Side-chain changes in a minibinder against a RelE/ParE family toxin

The target was a type II toxin-antitoxin system RelE/ParE family toxin from Chloroflexota.

Target sequence: MSYRVWIDPSAIAETKATPGNMRQLLKRAMKALATDPRPSDSKELDWPPERFQPRRVKIRNWRIIYAVDDADRWVWVLAVRKRPPYDYGDLAQLLRRIG

Starting binder: GEEEEEIRRLLLAFLDGFLAIFDRARDRRERSDGASPEEVIEAINRKLAGKPDFLRKLRRLLIDASDEVYEEYERVMDLLFDFSDEREERLRQ

The predicted pose of the binder on its target:
Amino acid sequence: MSYRVWIDPSAIAETKATPGNMRQLLKRAMKALATDPRPSDSKELDWPPERFQPRRVKIRNWRIIYAVDDADRWVWVLAVRKRPPYDYGDLAQLLRRIG
Amino acid sequence: GEEEEEIRRLLLAFLDGFLAIFDRARDRRERSDGASPEEVIEAINRKLAGKPDFLRKLRRLLIDASDEVYEEYERVMDLLFDFSDEREERLRQ
């Protein structure tokens, strides 16, 4: 069955700051995660295995950073970034927002 | 039921707080106050729930919510993306 998608308030604010028609493209990409949380243009982020698997999907020069919870069938959209900041400090902070 | 009514109440509070904070942040920016989107979002989290548990509670309730209630959440998200465009246009006058 499809997944449910939560969009963190910070990801909404970051999306609104994007230029041109990127808001619509990013919004559509976030919603599409409900039916395919692991699209072919997405990638696992380098993170220790745990319940929530952090991933990113690429939309032009932007990345949606999200986490997949297969147990509850839930997707947590955490951030929208033009370049991925993939040191563990930043990603750990984003993942703590899930709870 | 009572659980669904609670979710709807939380969603309305979330929407109202979000819109009010965005309107305030834009006023500050027009006055060169410089509040970042991240600062605005942090203020929303603080104000809507009065505590960090608000968003966690809403998310937990939505996990088991009916499709009808989850679709209400989706409509709130759509409003936030679309309304802000219209709101920004009016505020720019």

All structures and effects here were computed predictions, not measurements.

The first step put aspartate in place of the binder's Asn45, leucine in place of Arg59 and glutamine in place of Asp78. This variant was predicted to bind far more weakly than the running best, then the starting design. Asn45 had no stable contact, but Arg59 had lain against the target's Trp76 and Ile98 and hydrogen-bonded to the Ile98 backbone, while Asp78 had formed salt bridges with its Lys27 and Lys31. The variant could not be placed reliably, perhaps for want of those polar links.

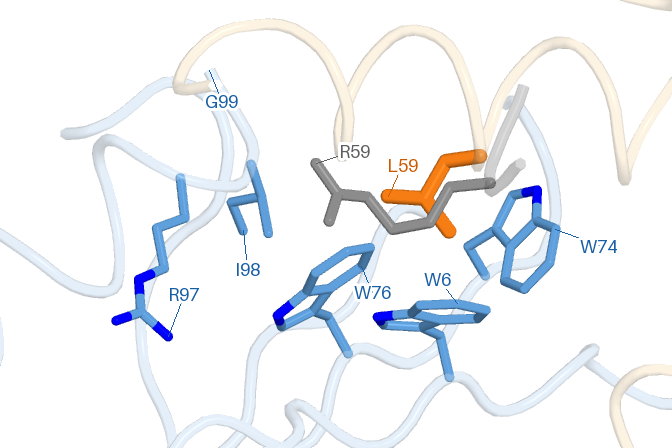
Leucine in place of Arg59 near the target's Trp76 and Ile98, with the old side chain gray, the new one orange and target residues blue. The close-ups each come from a single predicted structure, whose polar contacts are dashed; the text counts only contacts that most of the models share.

Next the binder received alanine in place of Leu79 and asparagine in place of Ser84. Its predicted grip stayed about the same, and neither was kept. Position 79 had no lasting contact either way, and Ser84 had only grazed the target's Lys16 and Arg23, so there was probably little to lose.

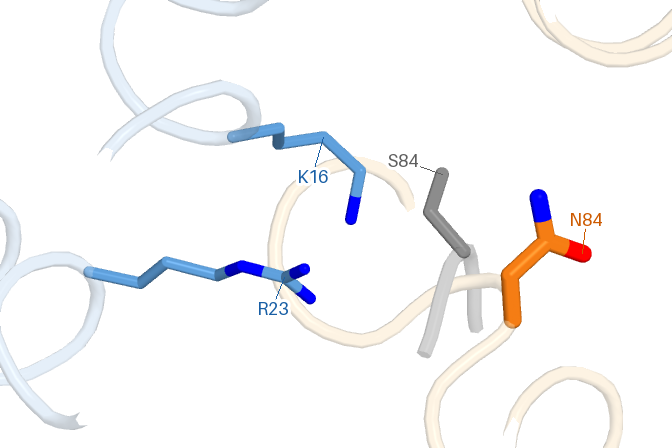
Asparagine in place of Ser84, with the target's Lys16 and Arg23.

A form with alanine in place of Leu58, isoleucine in place of Ala65 and arginine in place of Phe81 performed far worse than the running best in the prediction. Leu58 had rested on the target's Trp6, Ala65 had made a backbone hydrogen bond to its Arg4, and Phe81 had packed against its Ile7, Ile12, Thr15 and Lys27. No dependable binding arrangement emerged. Lost packing and a positive charge near Lys27 were plausible causes, but could not be separated.

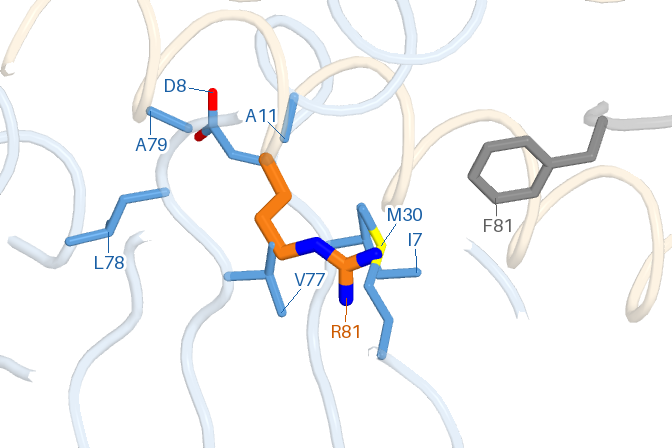
Arginine in place of Phe81, laid onto the earlier design's pose, with target residues including Ile7, Asp8 and Met30.

Isoleucine in place of Tyr70 with glutamate in place of Tyr73 left the predicted hold far looser. The tyrosines had hydrogen-bonded to the target's strand backbone, at Val5 and Ile7 respectively, with Tyr70 also covering its Arg4 and Trp74, and Tyr73 its Trp6. Removing both rings may have stripped too much from this patch, and the variant's position was uncertain.

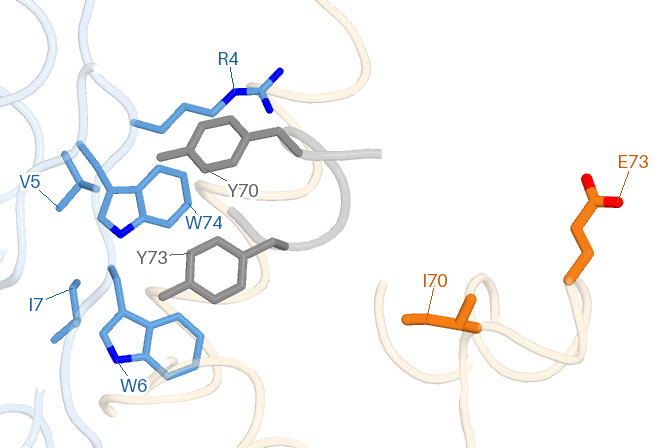
Isoleucine in place of Tyr70 and glutamate in place of Tyr73, laid onto the earlier design's pose, with the target's Arg4 through Ile7 and Trp74.

Phenylalanine in place of Tyr73, on its own, was predicted to impair binding and was dropped. The ring still met the target's Trp6, but without a hydroxyl it lost the bond to the Ile7 backbone. That may have mattered in this setting, although the binder's Arg59 gained a salt bridge to the target's Asp69.

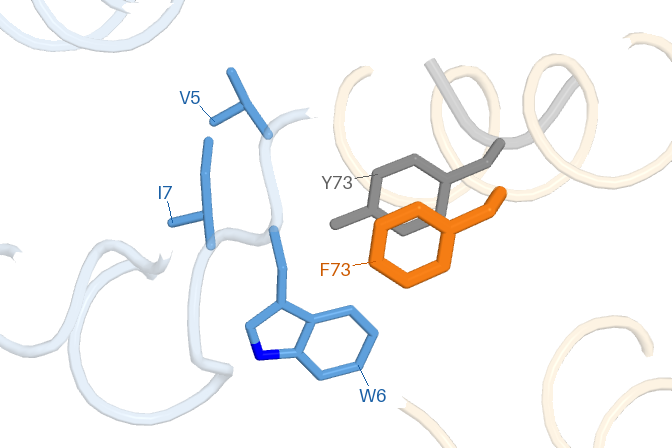
Phenylalanine in place of Tyr73, with the target's Val5, Trp6 and Ile7.

The variant with glutamate in place of Phe22 and leucine in place of Phe81 was predicted to be a stronger binder, and became the running best. Phe22 had leaned on the target's Lys16, whereas glutamate answered that positive charge with a salt bridge. Leu81 gave up the target's Ile7 but kept Ile12, Thr15, Lys27 and a backbone bond to Arg23. The binder's Phe14, Phe18 and Pro37 also gained packing along the target's helix. Either change, or both, could have been responsible.

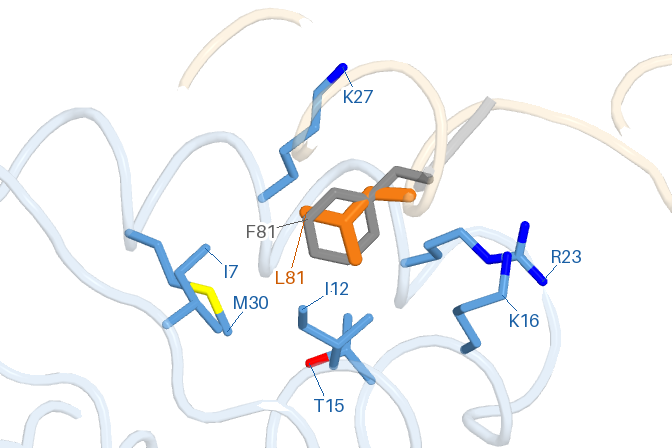
Leucine in place of Phe81, with target residues including Ile12, Thr15, Arg23 and Lys27.

The binder was then altered by phenylalanine in place of Leu48. Its predicted grip tightened, and the change was carried forward. Both side chains sat against the target's Pro9, so the gain came without a new partner. Aromatic faces stack well on proline rings, which may explain it.

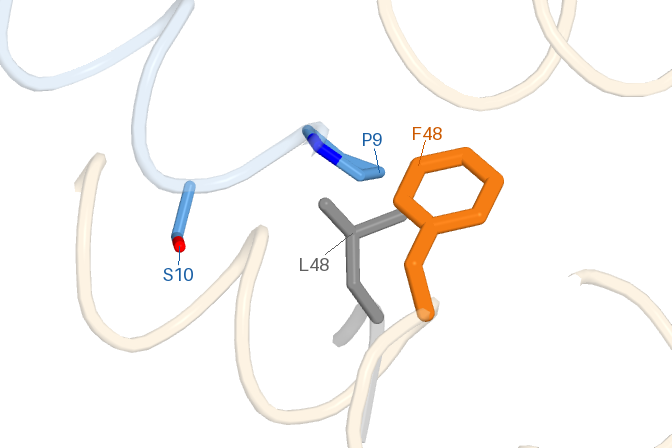
Phenylalanine in place of Leu48, with the target's Pro9 and Ser10.

With serine in place of Asp67, the modelled binder performed on a par with the running best, which stood. A salt bridge to the target's Arg4 dwindled to a glancing contact, suggesting that this charge pair contributed little.

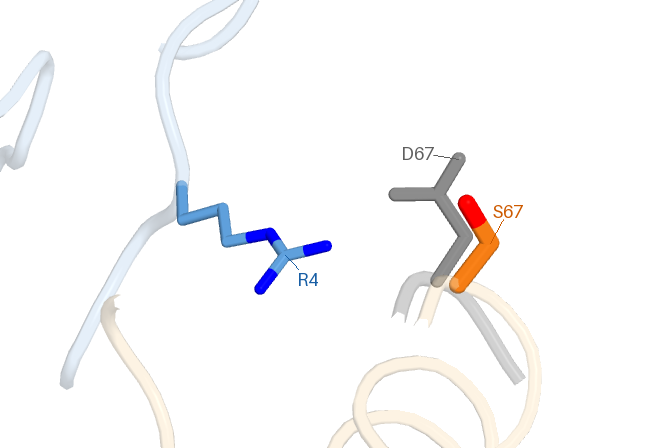
Serine in place of Asp67, with the target's Arg4.

Isoleucine in place of Phe14 left the predicted hold much as it was, and was not adopted. The ring on the binder's first helix had reached the target's Pro9 and Ile12, while isoleucine reached neither consistently. Other binder residues around that patch may have sufficed.

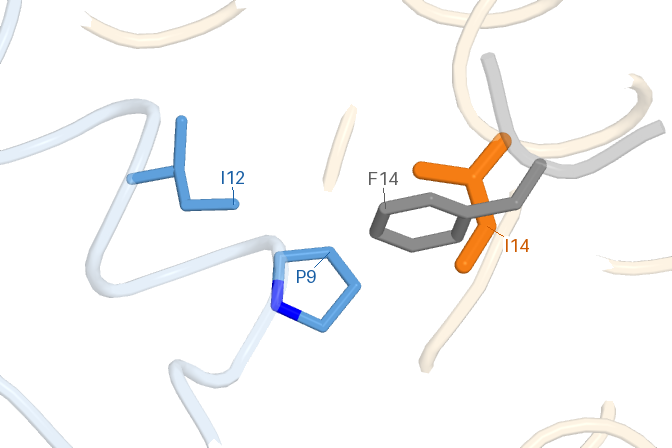
Isoleucine in place of Phe14, with the target's Pro9 and Ile12.

Asparagine in place of Arg56 made no real difference to predicted binding, so arginine stayed. It had only brushed the target's terminal Gly99, and asparagine only brushed nearby Arg97, as might be expected at the rim of an interface.

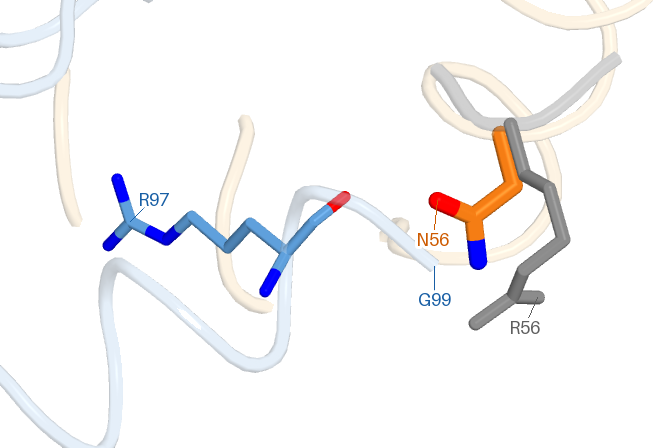
Asparagine in place of Arg56, with the target's Arg97 and Gly99.

The variant with tryptophan in place of Asp67 was a weaker binder than the running best in the prediction. It traded the salt bridge for packing against the target's Ser2 and Arg4. Since serine had given up that bridge harmlessly, the ring's bulk seemed the likelier problem. The binder's Ile63 also lost its backbone bond to Arg4, but that had happened in the two preceding steps without apparent cost.

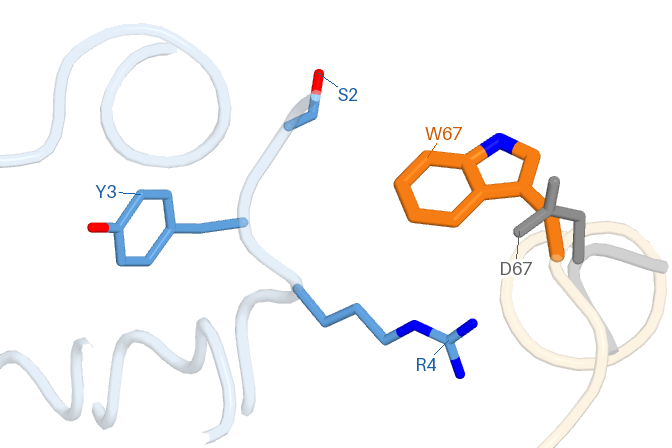
Tryptophan in place of Asp67, with the target's Ser2, Tyr3 and Arg4.

Another step introduced alanine in place of Ile41 and aspartate in place of Ser84. The predicted grip was essentially unchanged, and the running best remained. Alanine kept the target's Ala13 but lost Glu14, while the binder's Pro37 and Asn45 picked up the target's Ala17 and Ser10, perhaps in compensation. Asp84 stayed marginal to the target's Arg23, forming no salt bridge.

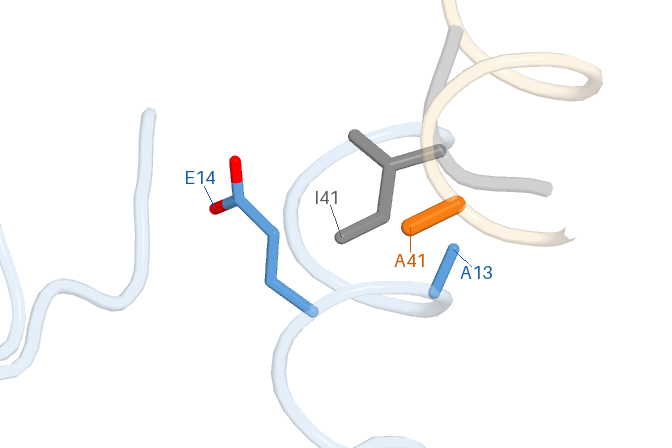
Alanine in place of Ile41, with the target's Ala13 and Glu14.

The form with leucine in place of Ile63 and methionine in place of Tyr73 was computed to perform on a par with the running best, and was set aside. Leu63 still lay against the target's Asp72 and Trp74. Met73 lost the Ile7 bond but retained the target's Trp6, which the binder's Met77 now also reached. The hydroxyl was therefore apparently not indispensable.

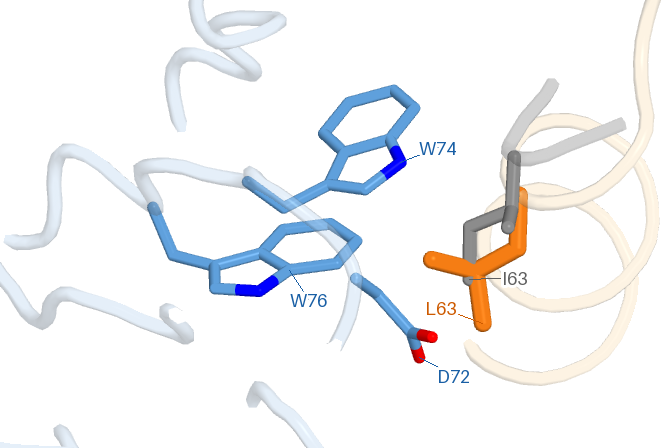
Leucine in place of Ile63, with the target's Asp72, Trp74 and Trp76.

Isoleucine in place of Asn45, valine in place of Ile63 and phenylalanine in place of Tyr73 together left the modelled hold far looser. Val63 preserved the old contacts. Ile45 exchanged a hydrogen bond to the target's Arg97 for packing on Ser10, and Phe73 again lacked the Ile7 bond. Phenylalanine had already been unfavorable alone, but both bonds had also vanished harmlessly in the previous step, so the contacts did not fully explain the drop.

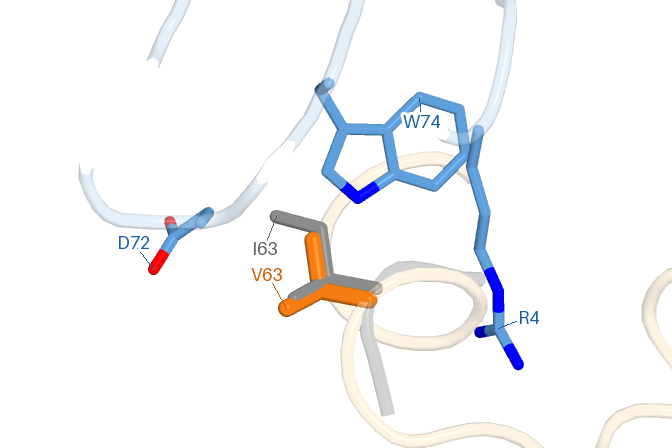
Valine in place of Ile63, with the target's Arg4, Asp72 and Trp74.

Alanine in place of Ile41, valine in place of Ile63 and valine in place of Met77 were together predicted to improve binding, and all were carried into a new running best. Each smaller side chain kept target packing: Ala41 on Ala13, Val63 on Asp72 and Trp74, and Val77 on Ile7 and Ile12. The binder's Pro37 and Asn45 again gained the target's Ala17 and Ser10. Less bulk may have let the helices settle more snugly. Only Val77 had not been tried before, but no variant isolated it.

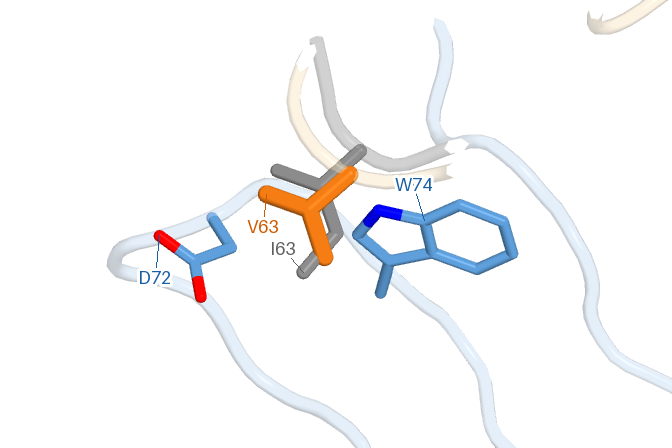
Valine in place of Ile63, with the target's Asp72 and Trp74.

The variant with glutamate in place of Arg24 was predicted to bind no differently from the running best, and was not kept. Neither side chain engaged the target, which probably made the charge reversal harmless. A new hydrogen bond from the binder's Ser84 to the target's Arg23 brought no evident benefit.

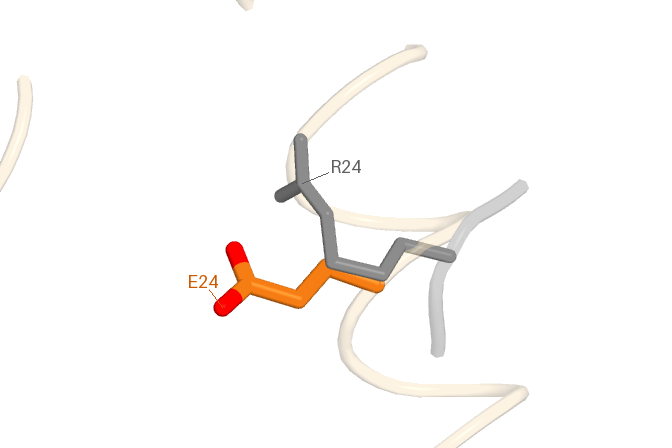
Glutamate in place of Arg24, with no target residue close enough to be drawn.

The binder was also altered by leucine in place of Phe14, leucine in place of Phe48 and serine in place of Tyr73. Its predicted grip stayed about level, leaving the running best in place. Both leucines met the target's Pro9, with Leu14 shifting from Ile12 to Trp6 and Leu48 adding Ser10. Ser73 still touched Trp6 without bonding to Ile7. New contacts from the binder's Leu11 to the target's Trp6, and from Val63 to its Trp74 and Trp76, may have offset the lost rings.

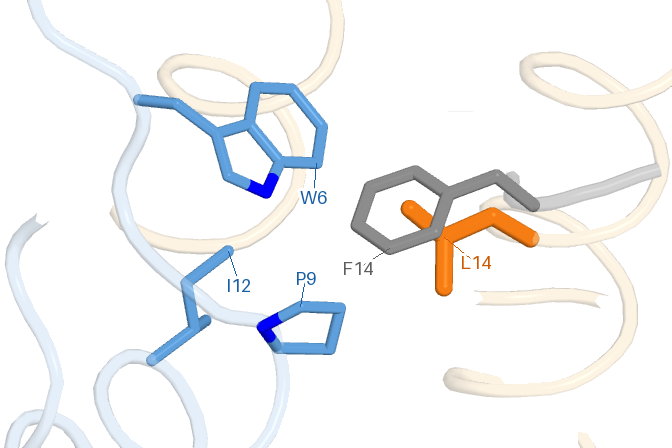
Leucine in place of Phe14, with the target's Trp6, Pro9 and Ile12.

The best design overall carried Glu22, Ala41, Phe48, Val63, Val77 and Leu81. It was predicted to bind far better than the start, with a confidently modelled interface.

Final binder: GEEEEEIRRLLLAFLDGFLAIEDRARDRRERSDGASPEEVAEAINRKFAGKPDFLRKLRRLLVDASDEVYEEYERVVDLLLDFSDEREERLRQ

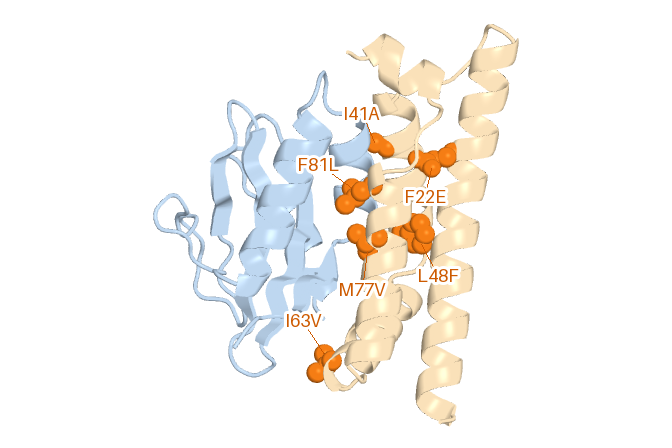
The whole final complex, with the target pale blue, the binder pale orange and side chains that differ from the start as orange spheres.

For this target, the predictions favored nonpolar cover over its Trp6, Pro9, Ile12 and Trp74. On the binder, that meant leucines at 55, 58 and 62 around Trp6, and phenylalanines at 18 and 48 on Pro9, with the clearest evidence for 48. Compact side chains at 41, 63, 77 and 81 suited the interface in combination. The best design also kept Tyr70 and Tyr73 bonded to the target's strand backbone, Arg59 at its Ile98, and acids at 22, 78 and 82 facing its Lys16, Lys27 and Lys31, though several of these were never tested alone.

The predictions disfavored tryptophan at binder position 67 and phenylalanine at 73, although methionine or serine at 73 was tolerated alongside other changes. They also argued against removing both tyrosines together, and against the combinations that replaced Arg59 and Asp78 or put arginine at 81. Positions 14, 24, 56, 79 and 84 appeared forgiving of the changes tried.